# Mutations in a nanobody modelled against a DUF433 protein

The target is a DUF433 domain-containing protein from Cyanophyceae, possibly a single domain of it.

Target sequence: MNAKLVNSLVQIIESLTPEEQSLLFERLHNNTIQVTPGVCGGQPRIRNTRIPVWTLVAFRQQGADDEELLRNYPTLNPADLSATWLYYEQHREECDRVIASLNEDRDD

Starting nanobody, numbered sequentially along the chain: QVQLQESGGGLVQPGGSLRLSCAASGTTLKKHIVGWYRQAPGKERELVASILSGNRTQYAESVEGRFTISRDNVKNTLYLQMNSLKPEDTAMYYCRDFRSKSWGQGTQVTVSS

Predicted starting complex, target first:
């Protein structure tokens, strides 16, 4: 753990204007959630992985917590999950529609 | 009361095959996210395969192409077909139903010559 580096980053971030902080967080989130035609069917995914956002949301809706998800997907880190939950909140209706349609498309 | 019971483990030679079963009672597995985990001695339990929403399947990289997860909703049973078994597949295998947060008691798979 390099606490001096972390403290320095905090000081830099705190010196930014509110507009610059918003831009920083927007760019960090854009780097975490990727949408690429032909990858995961064009669904949002985590960074350069093949793990779709909607898959993680579906696990959480069925009771998985962050620690279990990180264990099940060792390529993910806690910031990836934070970005996923934020992306879900920003796209809730789309995500809920997609998850519901997957359940409806499967009749016994 | 939810119960999951695994079966089908055993001793097998490298390259062999086994089919694990997990019978569920007290809940239905239909539309649940379900999966198989394994735990080798001295290691953490790891997810091996899962069935997701829309019956999509996922596999750990170490087993992709060799293992197949499936579910029979009529029998309320989860399966794991394991082909081309390797010594590193030796572990206790557990099924899990995420919705009910239930685990089975496990079935041992041992791959050795």
């Amino acid at each position: 753990m390099n606490a001096k580096l972390v403290n320095s980053l905090v000081q830099i971030i705190e010196s930014l204007t509110p507009e610059e902080q918003s831009l920083l967080f927007e760019r960090l989130h854009n780097n975490t959630i990727q949408v690429t035609p032909g990858v995961c069917g064009g669904q949002p995914r985590i960074r350069n992985t093949r793990i779709p956002v909607w898959t993680l949301v579906a696990f959480r809706q069925q009771g998985a917590d962050d620690e279990e998800l990180l264990r099940n997907y060792p390529t993910l880190n806690p910031a990836d999950l934070s970005a996923t939950w934020l992306y879900y909140e920003q796209h809730r209706e789309e995500c809920d529609r997609v998850i519901a349609s997957l359940n409806e498309d499967r009749d016994d | 009361q939810v119960q999951l019971q695994e079966s089908g483990g055993g001793l097998v030679q490298p390259g062999g095959s086994l089919r694990l079963s997990c019978a569920a009672s007290g809940t239905t597995l239909k539309k649940h996210i379900v999966g198989w985990y394994r735990q080798a001695p001295g290691k953490e339990r790891e997810l091996v395969a899962s069935i997701l929403s829309g019956n999509r399947t996922q596999y750990a990289e170490s087993v992709e192409g060799r293992f197949t997860i499936s579910r029979d909703n009529v029998k309320n049973t989860l399966y794991l077909q394991m082909n081309s078994l390797k010594p590193e597949d030796t572990a206790m295998y557990y099924c899990r139903d995420f919705r009910s947060k239930s685990w089975g008691q496990g079935t041992q798979v041992t791959v050795s010559s």

All structures and outcomes here are computed by structure prediction, and none has been measured in an experiment.

## Phe98 to Val

The first mutant changes Phe98 to Val in the binder's CDR3. The starting design, which serves as the initial reference, has no reliably predicted position on the target, so Phe98 has no known partners.

Computed binding goes up sharply, and the mutant becomes the reference. The nanobody now settles with Val98 against the target's Phe59, Gln62 and Ala64, where a helix gives way to a loop. A compact hydrophobic side chain probably fits this corner more easily than an aromatic ring.

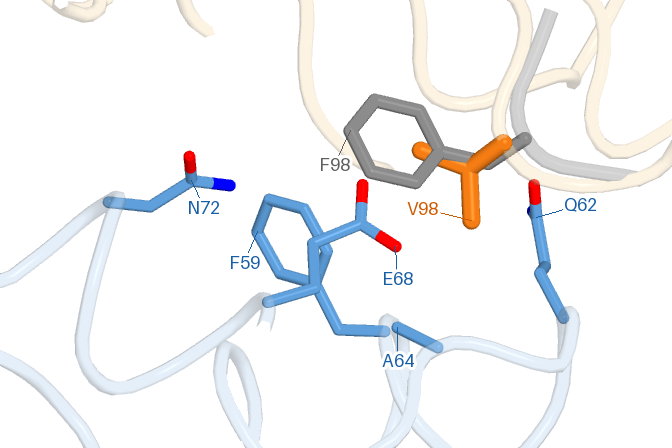
Phe98 to Val beside the target's Phe59, Gln62 and Ala64, with the old side chain in gray, the new one in orange and target residues in blue. These views use one predicted model apiece and draw its polar contacts as dashes; the text goes by what most predictions agree on, which may be fewer bonds.

## Ser53 to Pro and Arg96 to Gly

This mutant combines Ser53 to Pro in CDR2 with Arg96 to Gly in CDR3. The serine rests against the target's Leu102, and the arginine forms a salt bridge with its Glu68.

Computed binding goes down steeply, and both mutations are discarded. The model can no longer place the nanobody with confidence. Glycine cannot make the salt bridge and proline may distort CDR2, but the pair does not reveal how much each matters.

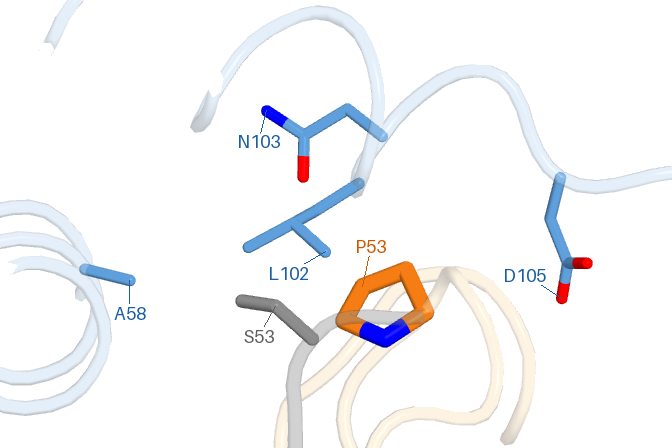
Ser53 to Pro, with the target's Ala58, Leu102, Asn103 and Asp105.

## Ile33 to Tyr and Arg56 to Leu

Ile33 to Tyr in CDR1 is paired with Arg56 to Leu in CDR2. The isoleucine lies across the target's Ala58, Phe59 and Gln62, and its backbone hydrogen-bonds to that glutamine. The arginine hydrogen-bonds to the target's Thr55.

The result is a large fall in computed binding, so the reference stands. No dependable arrangement of the complex emerges. Tyrosine may crowd the target helix, while leucine lacks the polar groups to bond with Thr55. Either could be responsible.

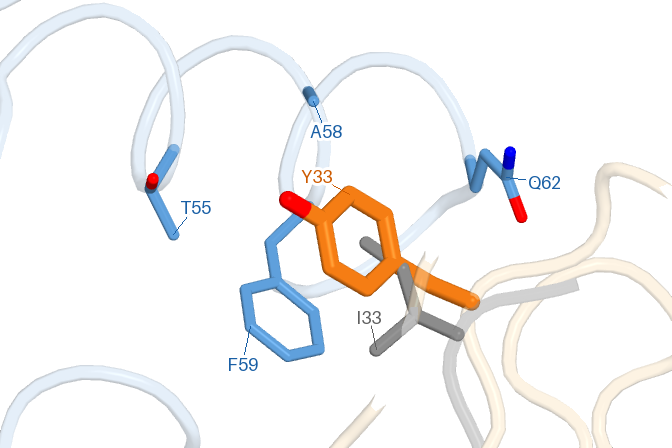
Ile33 to Tyr, with the target's Thr55, Ala58, Phe59 and Gln62.

## Leu52 to Phe

In CDR2, Leu52 to Phe enlarges a side chain that leans on the target's Phe59.

Computed binding goes up, and Phe52 joins Val98 in the new reference. The ring spreads over the target's Trp54, Thr55, Ala58 and Phe59, and this broader cover of a largely nonpolar helix face is the likely benefit. Nearby, the binder's Arg56 comes to rest on the target's Leu102. The binder's Gln58 gains a hydrogen bond to the target's Thr55 while losing its packing against Tyr73.

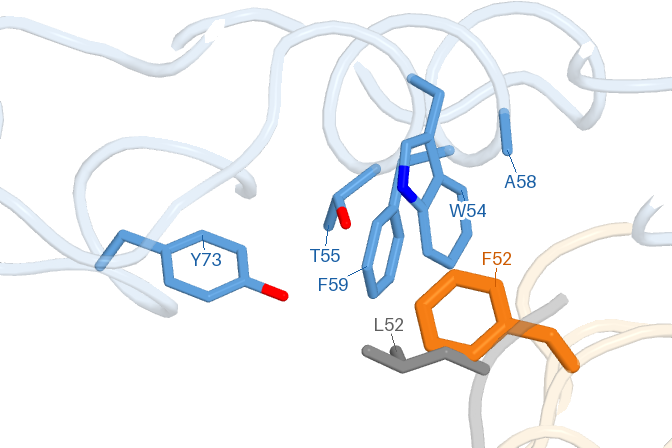
Leu52 to Phe, with the target's Trp54, Thr55, Ala58 and Phe59.

## Arg96 to Ser

Arg96 to Ser alters the CDR3 residue that pairs its positive charge with the target's Glu68.

Computed binding goes down a long way, and arginine is retained. The placement of the nanobody becomes uncertain. Serine is short and uncharged, so the lost salt bridge is the probable cause, which would also fit the earlier mutant containing Gly96.

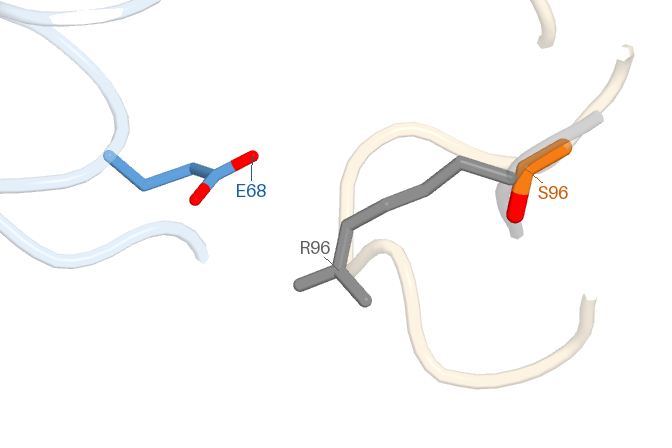
Arg96 to Ser, with the target's Glu68.

## Gln58 to Thr

The mutation Gln58 to Thr shortens a CDR2 side chain that hydrogen-bonds to the target's Thr55 and Tyr73.

With threonine, computed binding goes down, and the reference is unchanged. The new residue only grazes Tyr73 and makes neither hydrogen bond. Although still polar, it apparently lacks the reach of glutamine.

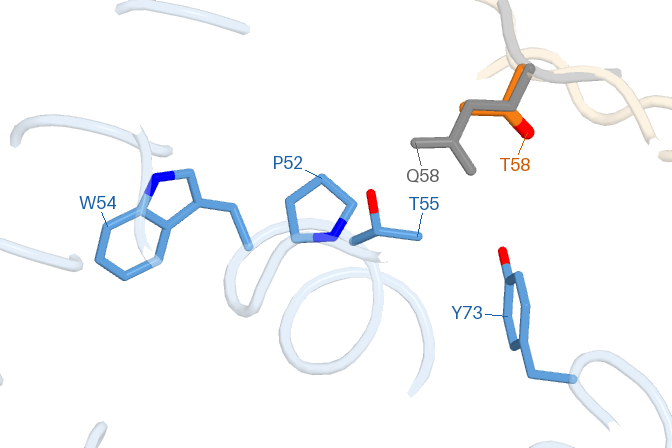
Gln58 to Thr, with the target's Trp54, Thr55 and Tyr73.

## Gly54 to Ser

Gly54 to Ser adds a side chain in CDR2, where the glycine lightly brushes the target's Leu102, Asn103 and Glu104.

Computed binding goes down heavily, so glycine stays. Ser54 sits against the target's Leu102 and bonds to its backbone through both main chain and side chain. The binder's Glu44 also gains a salt bridge to the target's Arg71. However, the binder's Lys31 loses its backbone bond to the target's Gln62, and its Phe52 and Val98 part from the target's Ala58 and Ala64, respectively. Accommodating a side chain here seems to shift the nanobody, at a cost that the new bonds do not repay.

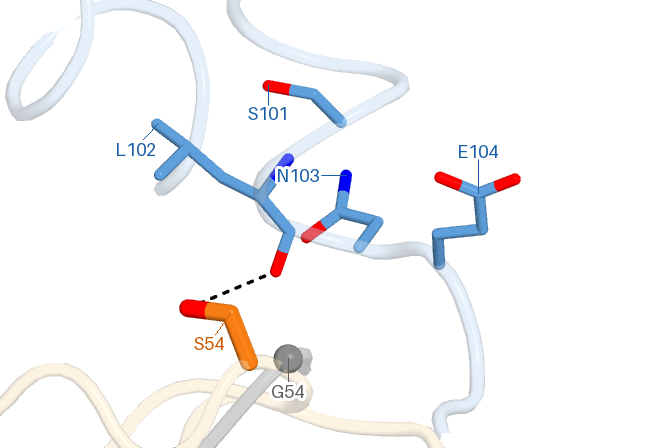
Gly54 to Ser, with the target's Leu102, Asn103 and Glu104.

## Lys31 to Asn and Ser53 to Gly

Lys31 to Asn in CDR1 comes with Ser53 to Gly in CDR2. The lysine bonds through its backbone to the target's Gln62, hydrogen-bonds to the backbone of Asn103 and forms a salt bridge with Asp105. The serine now lies against the target's Asn103.

Computed binding goes up, and both mutations enter the reference. Asn31 keeps the Gln62 bond and rests on Asn103 without the salt bridge, while Gly53 just skims Leu102 and Asn103. The binder's Leu47 gains contact with the target's Tyr73 as the binder's Gln58 loses its bond to that residue. Smaller side chains may let the loops seat more comfortably, though neither mutation can be credited alone.

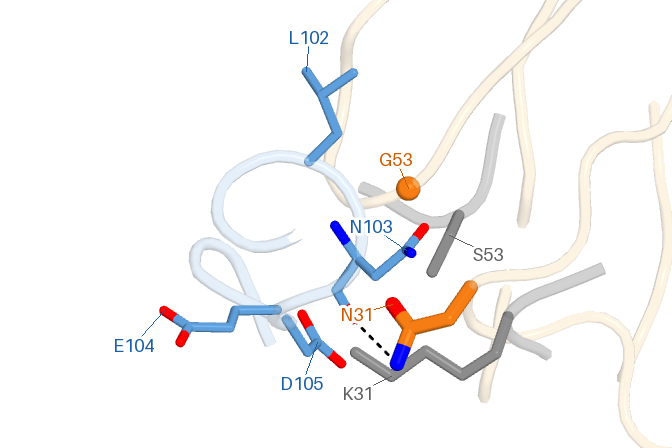
Lys31 to Asn and Ser53 to Gly, with the target's Leu102, Asn103, Glu104 and Asp105.

## Ile33 to Tyr

Ile33 to Tyr is now made by itself. The CDR1 isoleucine still contacts the target's Ala58, Phe59 and Gln62, with a backbone bond to the last.

Down goes computed binding, by a wide margin, and Ile33 remains. The model finds no trustworthy placement. Tyrosine is therefore enough to disrupt this reference, probably because its ring does not fit the space that isoleucine fills. The separate effect of Arg56 to Leu remains unknown.

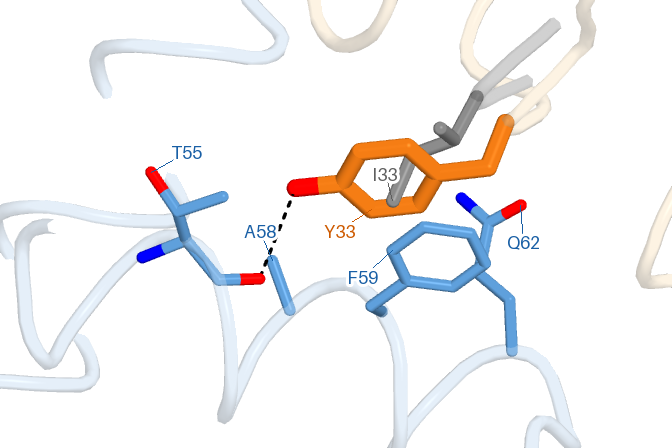
Ile33 to Tyr alone, with the target's Thr55, Ala58, Phe59 and Gln62.

## Asn31 to Lys and Val98 to Phe

This mutant carries Asn31 to Lys in CDR1 and Val98 to Phe in CDR3. The asparagine touches the target's Asn103 and makes a backbone bond to Gln62, while the valine nestles among the target's Phe59, Gln62 and Ala64.

Computed binding goes down markedly, and neither mutation is kept. Lys31 retains only the backbone bond, Phe98 meets only Phe59, and the binder's Leu47 leaves the target's Tyr73. The first mutant makes a poorly fitting Phe98 the likelier cause, but lysine may contribute.

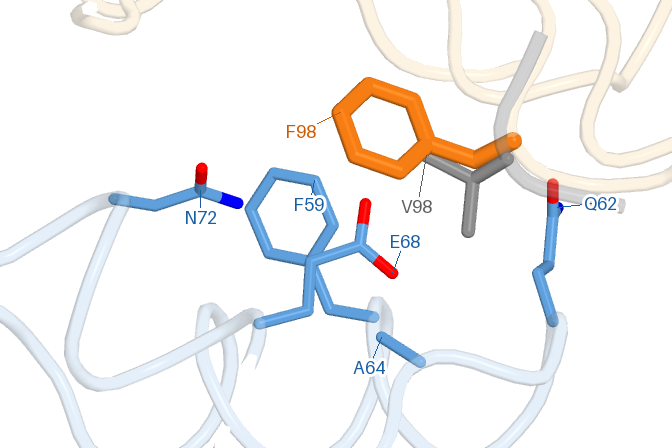
Val98 to Phe, with the target's Phe59, Gln62 and Ala64.

## Lys30 to Ser

Lys30 to Ser removes a charge from CDR1, at a position in faint contact with the target's Asp108.

Computed binding is essentially unchanged, and the reference keeps its lysine. Ser30 has no lasting partner, and the binder's Asn31 slips away from the target's Asn103. Neither lost contact appears to carry much weight.

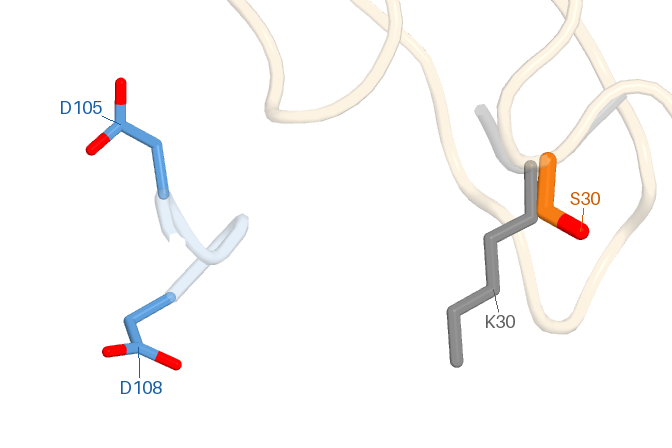
Lys30 to Ser, with the target's Asp105 and Asp108.

## Phe52 to Leu

Phe52 to Leu replaces the CDR2 ring that covers the target's Trp54, Thr55, Ala58 and Phe59.

Computed binding goes down, so phenylalanine is kept. Leucine reaches Trp54 and Phe59 but misses the residues between them. The binder's Gln58 turns from the target's Thr55 to Tyr73, while the binder's Leu47 and Arg56 lose the target's Tyr73 and Leu102, respectively. The exchange has now been made in both directions, and each suggests that the ring fills this surface better and helps position its neighbors.

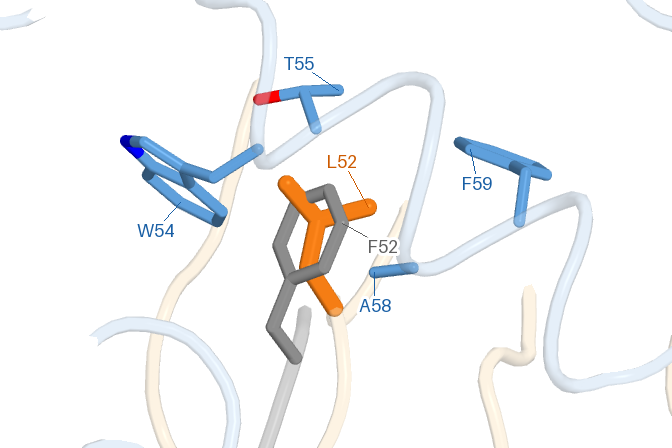
Phe52 to Leu, with the target's Trp54, Thr55, Ala58 and Phe59.

## Ile33 to Asn

Ile33 to Asn puts a polar group of similar size where CDR1 meets the target's Ala58, Phe59 and Gln62.

A steep drop in computed binding leaves the reference in place. Asn33 keeps the Gln62 contacts and adds a hydrogen bond to the backbone of Ala58, but no longer lies on Phe59. The binder's Asn31 also loses the target's Asn103. Taken with the tyrosine result, this suggests that the site needs both nonpolar character and a close fit.

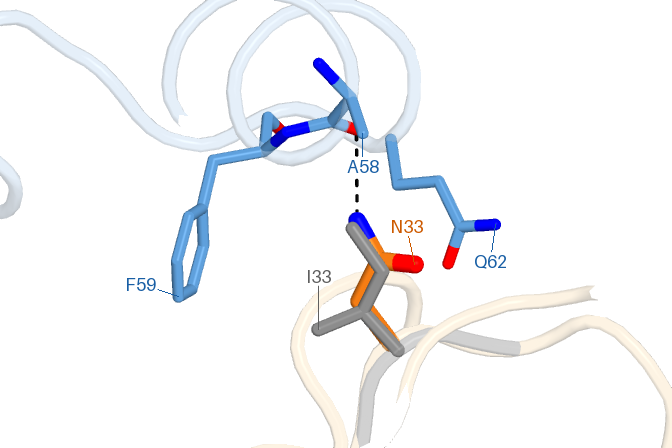
Ile33 to Asn, with the target's Ala58, Phe59 and Gln62.

## Gly54 to His

Gly54 to His changes a CDR2 residue whose backbone, in the current reference, hydrogen-bonds to the backbone of the target's Leu102.

Computed binding goes down greatly, and the mutation is dropped. The backbone bond survives, but the binder's Phe52 trades the target's Trp54 and Phe59 for Leu102, and the binder's Gln58 loses its bond to the target's Thr55. As with serine, a side chain here seems to disturb the packing of Phe52, whether through crowding or a change in loop shape.

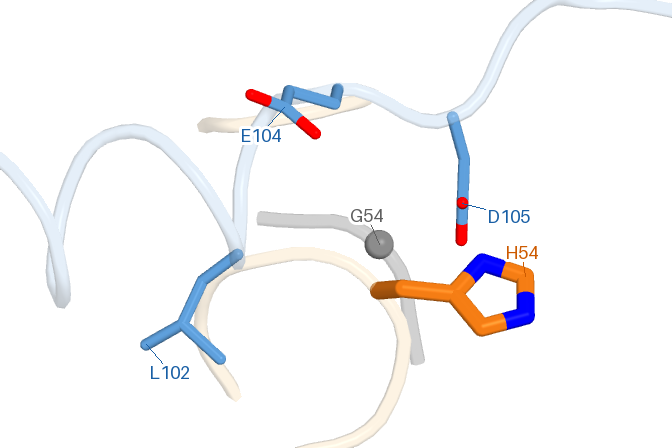
Gly54 to His, with the target's Leu102, Glu104 and Asp105.

## Asn31 to Tyr

In CDR1, Asn31 to Tyr enlarges a residue that rests on the target's Asn103 and bonds through its backbone to Gln62.

Computed binding holds about level, and Asn31 stays in the reference. Tyrosine preserves both contacts. The Gln62 bond needs no particular side chain, and there is apparently room for a ring, though little to gain from it.

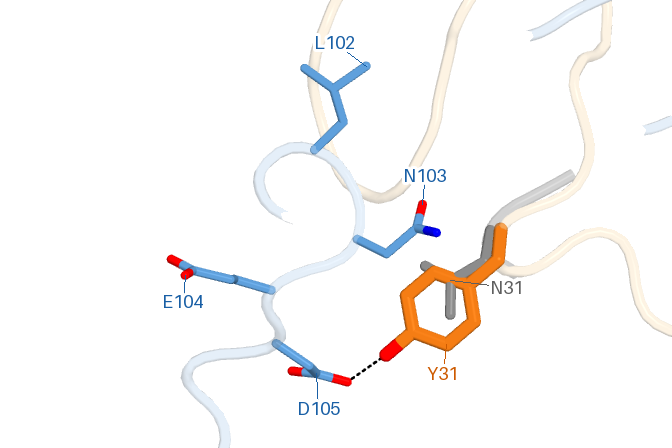
Asn31 to Tyr, with the target's Leu102, Asn103, Glu104 and Asp105.

## Ile33 to Trp and Arg99 to Tyr

Ile33 to Trp in CDR1 is joined by Arg99 to Tyr in CDR3. Both original residues touch the target's Gln62, and the isoleucine also covers its Ala58 and Phe59.

Computed binding goes down drastically, and the pair is set aside. The predicted complex has no reliable arrangement. Crowding by tryptophan would agree with the Tyr33 result, but the effect of Tyr99 cannot be separated from it.

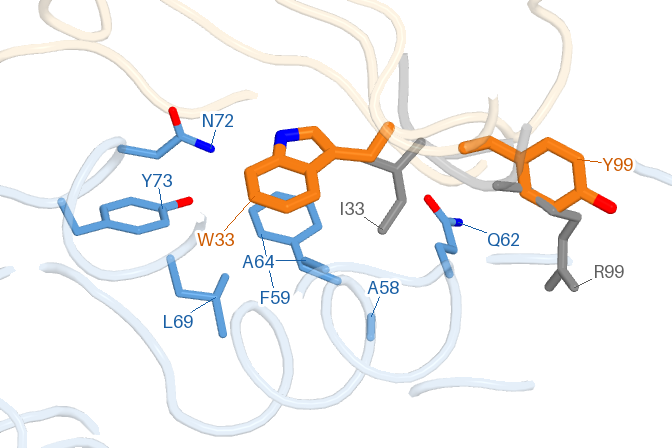
Ile33 to Trp and Arg99 to Tyr, with target residues including Ala58, Phe59, Gln62 and Ala64.

## Lys30 to Leu

Lys30 to Leu makes a hydrophobic residue of the CDR1 lysine that grazes the target's Asp108.

Computed binding hardly moves, and the reference is retained. Leu30 finds no consistent contact. Since serine behaves similarly, this position probably lies outside the working interface.

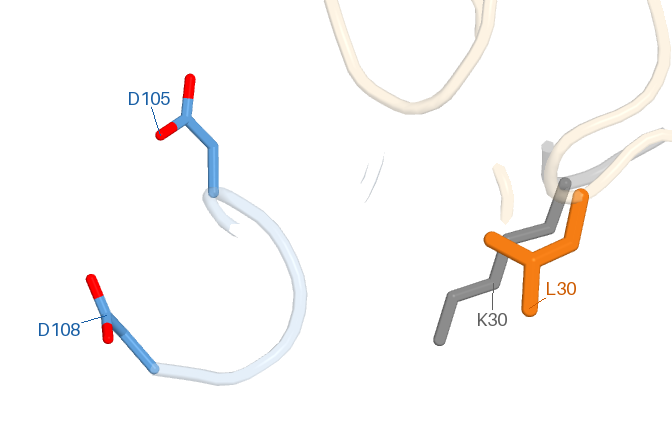
Lys30 to Leu, with the target's Asp105 and Asp108.

## The resulting nanobody

The best design carries Lys31 to Asn, Leu52 to Phe, Ser53 to Gly and Phe98 to Val. Its computed binding is far above that of the starting design, and its interface is predicted with confidence.

Final sequence: QVQLQESGGGLVQPGGSLRLSCAASGTTLKNHIVGWYRQAPGKERELVASIFGGNRTQYAESVEGRFTISRDNVKNTLYLQMNSLKPEDTAMYYCRDVRSKSWGQGTQVTVSS

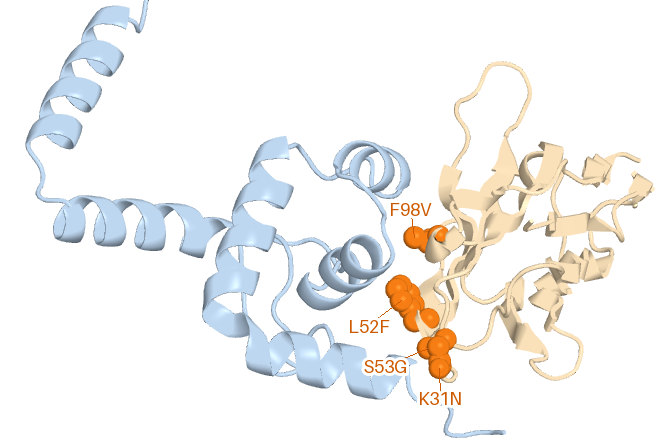
The whole final complex, with the target in pale blue, the binder in pale orange and the side chains that differ from the start as orange spheres.

## What this target wants from a binder

The predictions favor closely fitted nonpolar side chains around the target's Phe59 and the helix from Trp54 to Gln62. On the binder, that means isoleucine at 33, phenylalanine at 52 and valine at 98. Size must suit each site, since an aromatic ring is favored at 52 but disfavored at 33 and 98.

Around this core, they favor the binder's Arg96 for its salt bridge to the target's Glu68, its Gln58 for reaching the target's Thr55, and its Gly54 for approaching the target's Leu102 without a side chain. Asn31 and Gly53 are favored as a pair, although the binder also tolerates tyrosine at 31 and serine or leucine at 30.

Other modelled contacts have not been tested singly. The binder's framework residues Tyr37 and Leu47 meet the target's Asn72, with Leu47 also on Tyr73. The binder's Arg56 lies on the target's Trp54 and Leu102, its Arg99 on the target's Gln62, and its Lys101 bonds to the backbone of the target's Gly63.

The predictions argue against removing the binder's arginine at 96, shortening its glutamine at 58 or adding a side chain at 54. They also disfavor gaining a hydrogen bond at the expense of core packing, as happens with asparagine at 33 and serine at 54.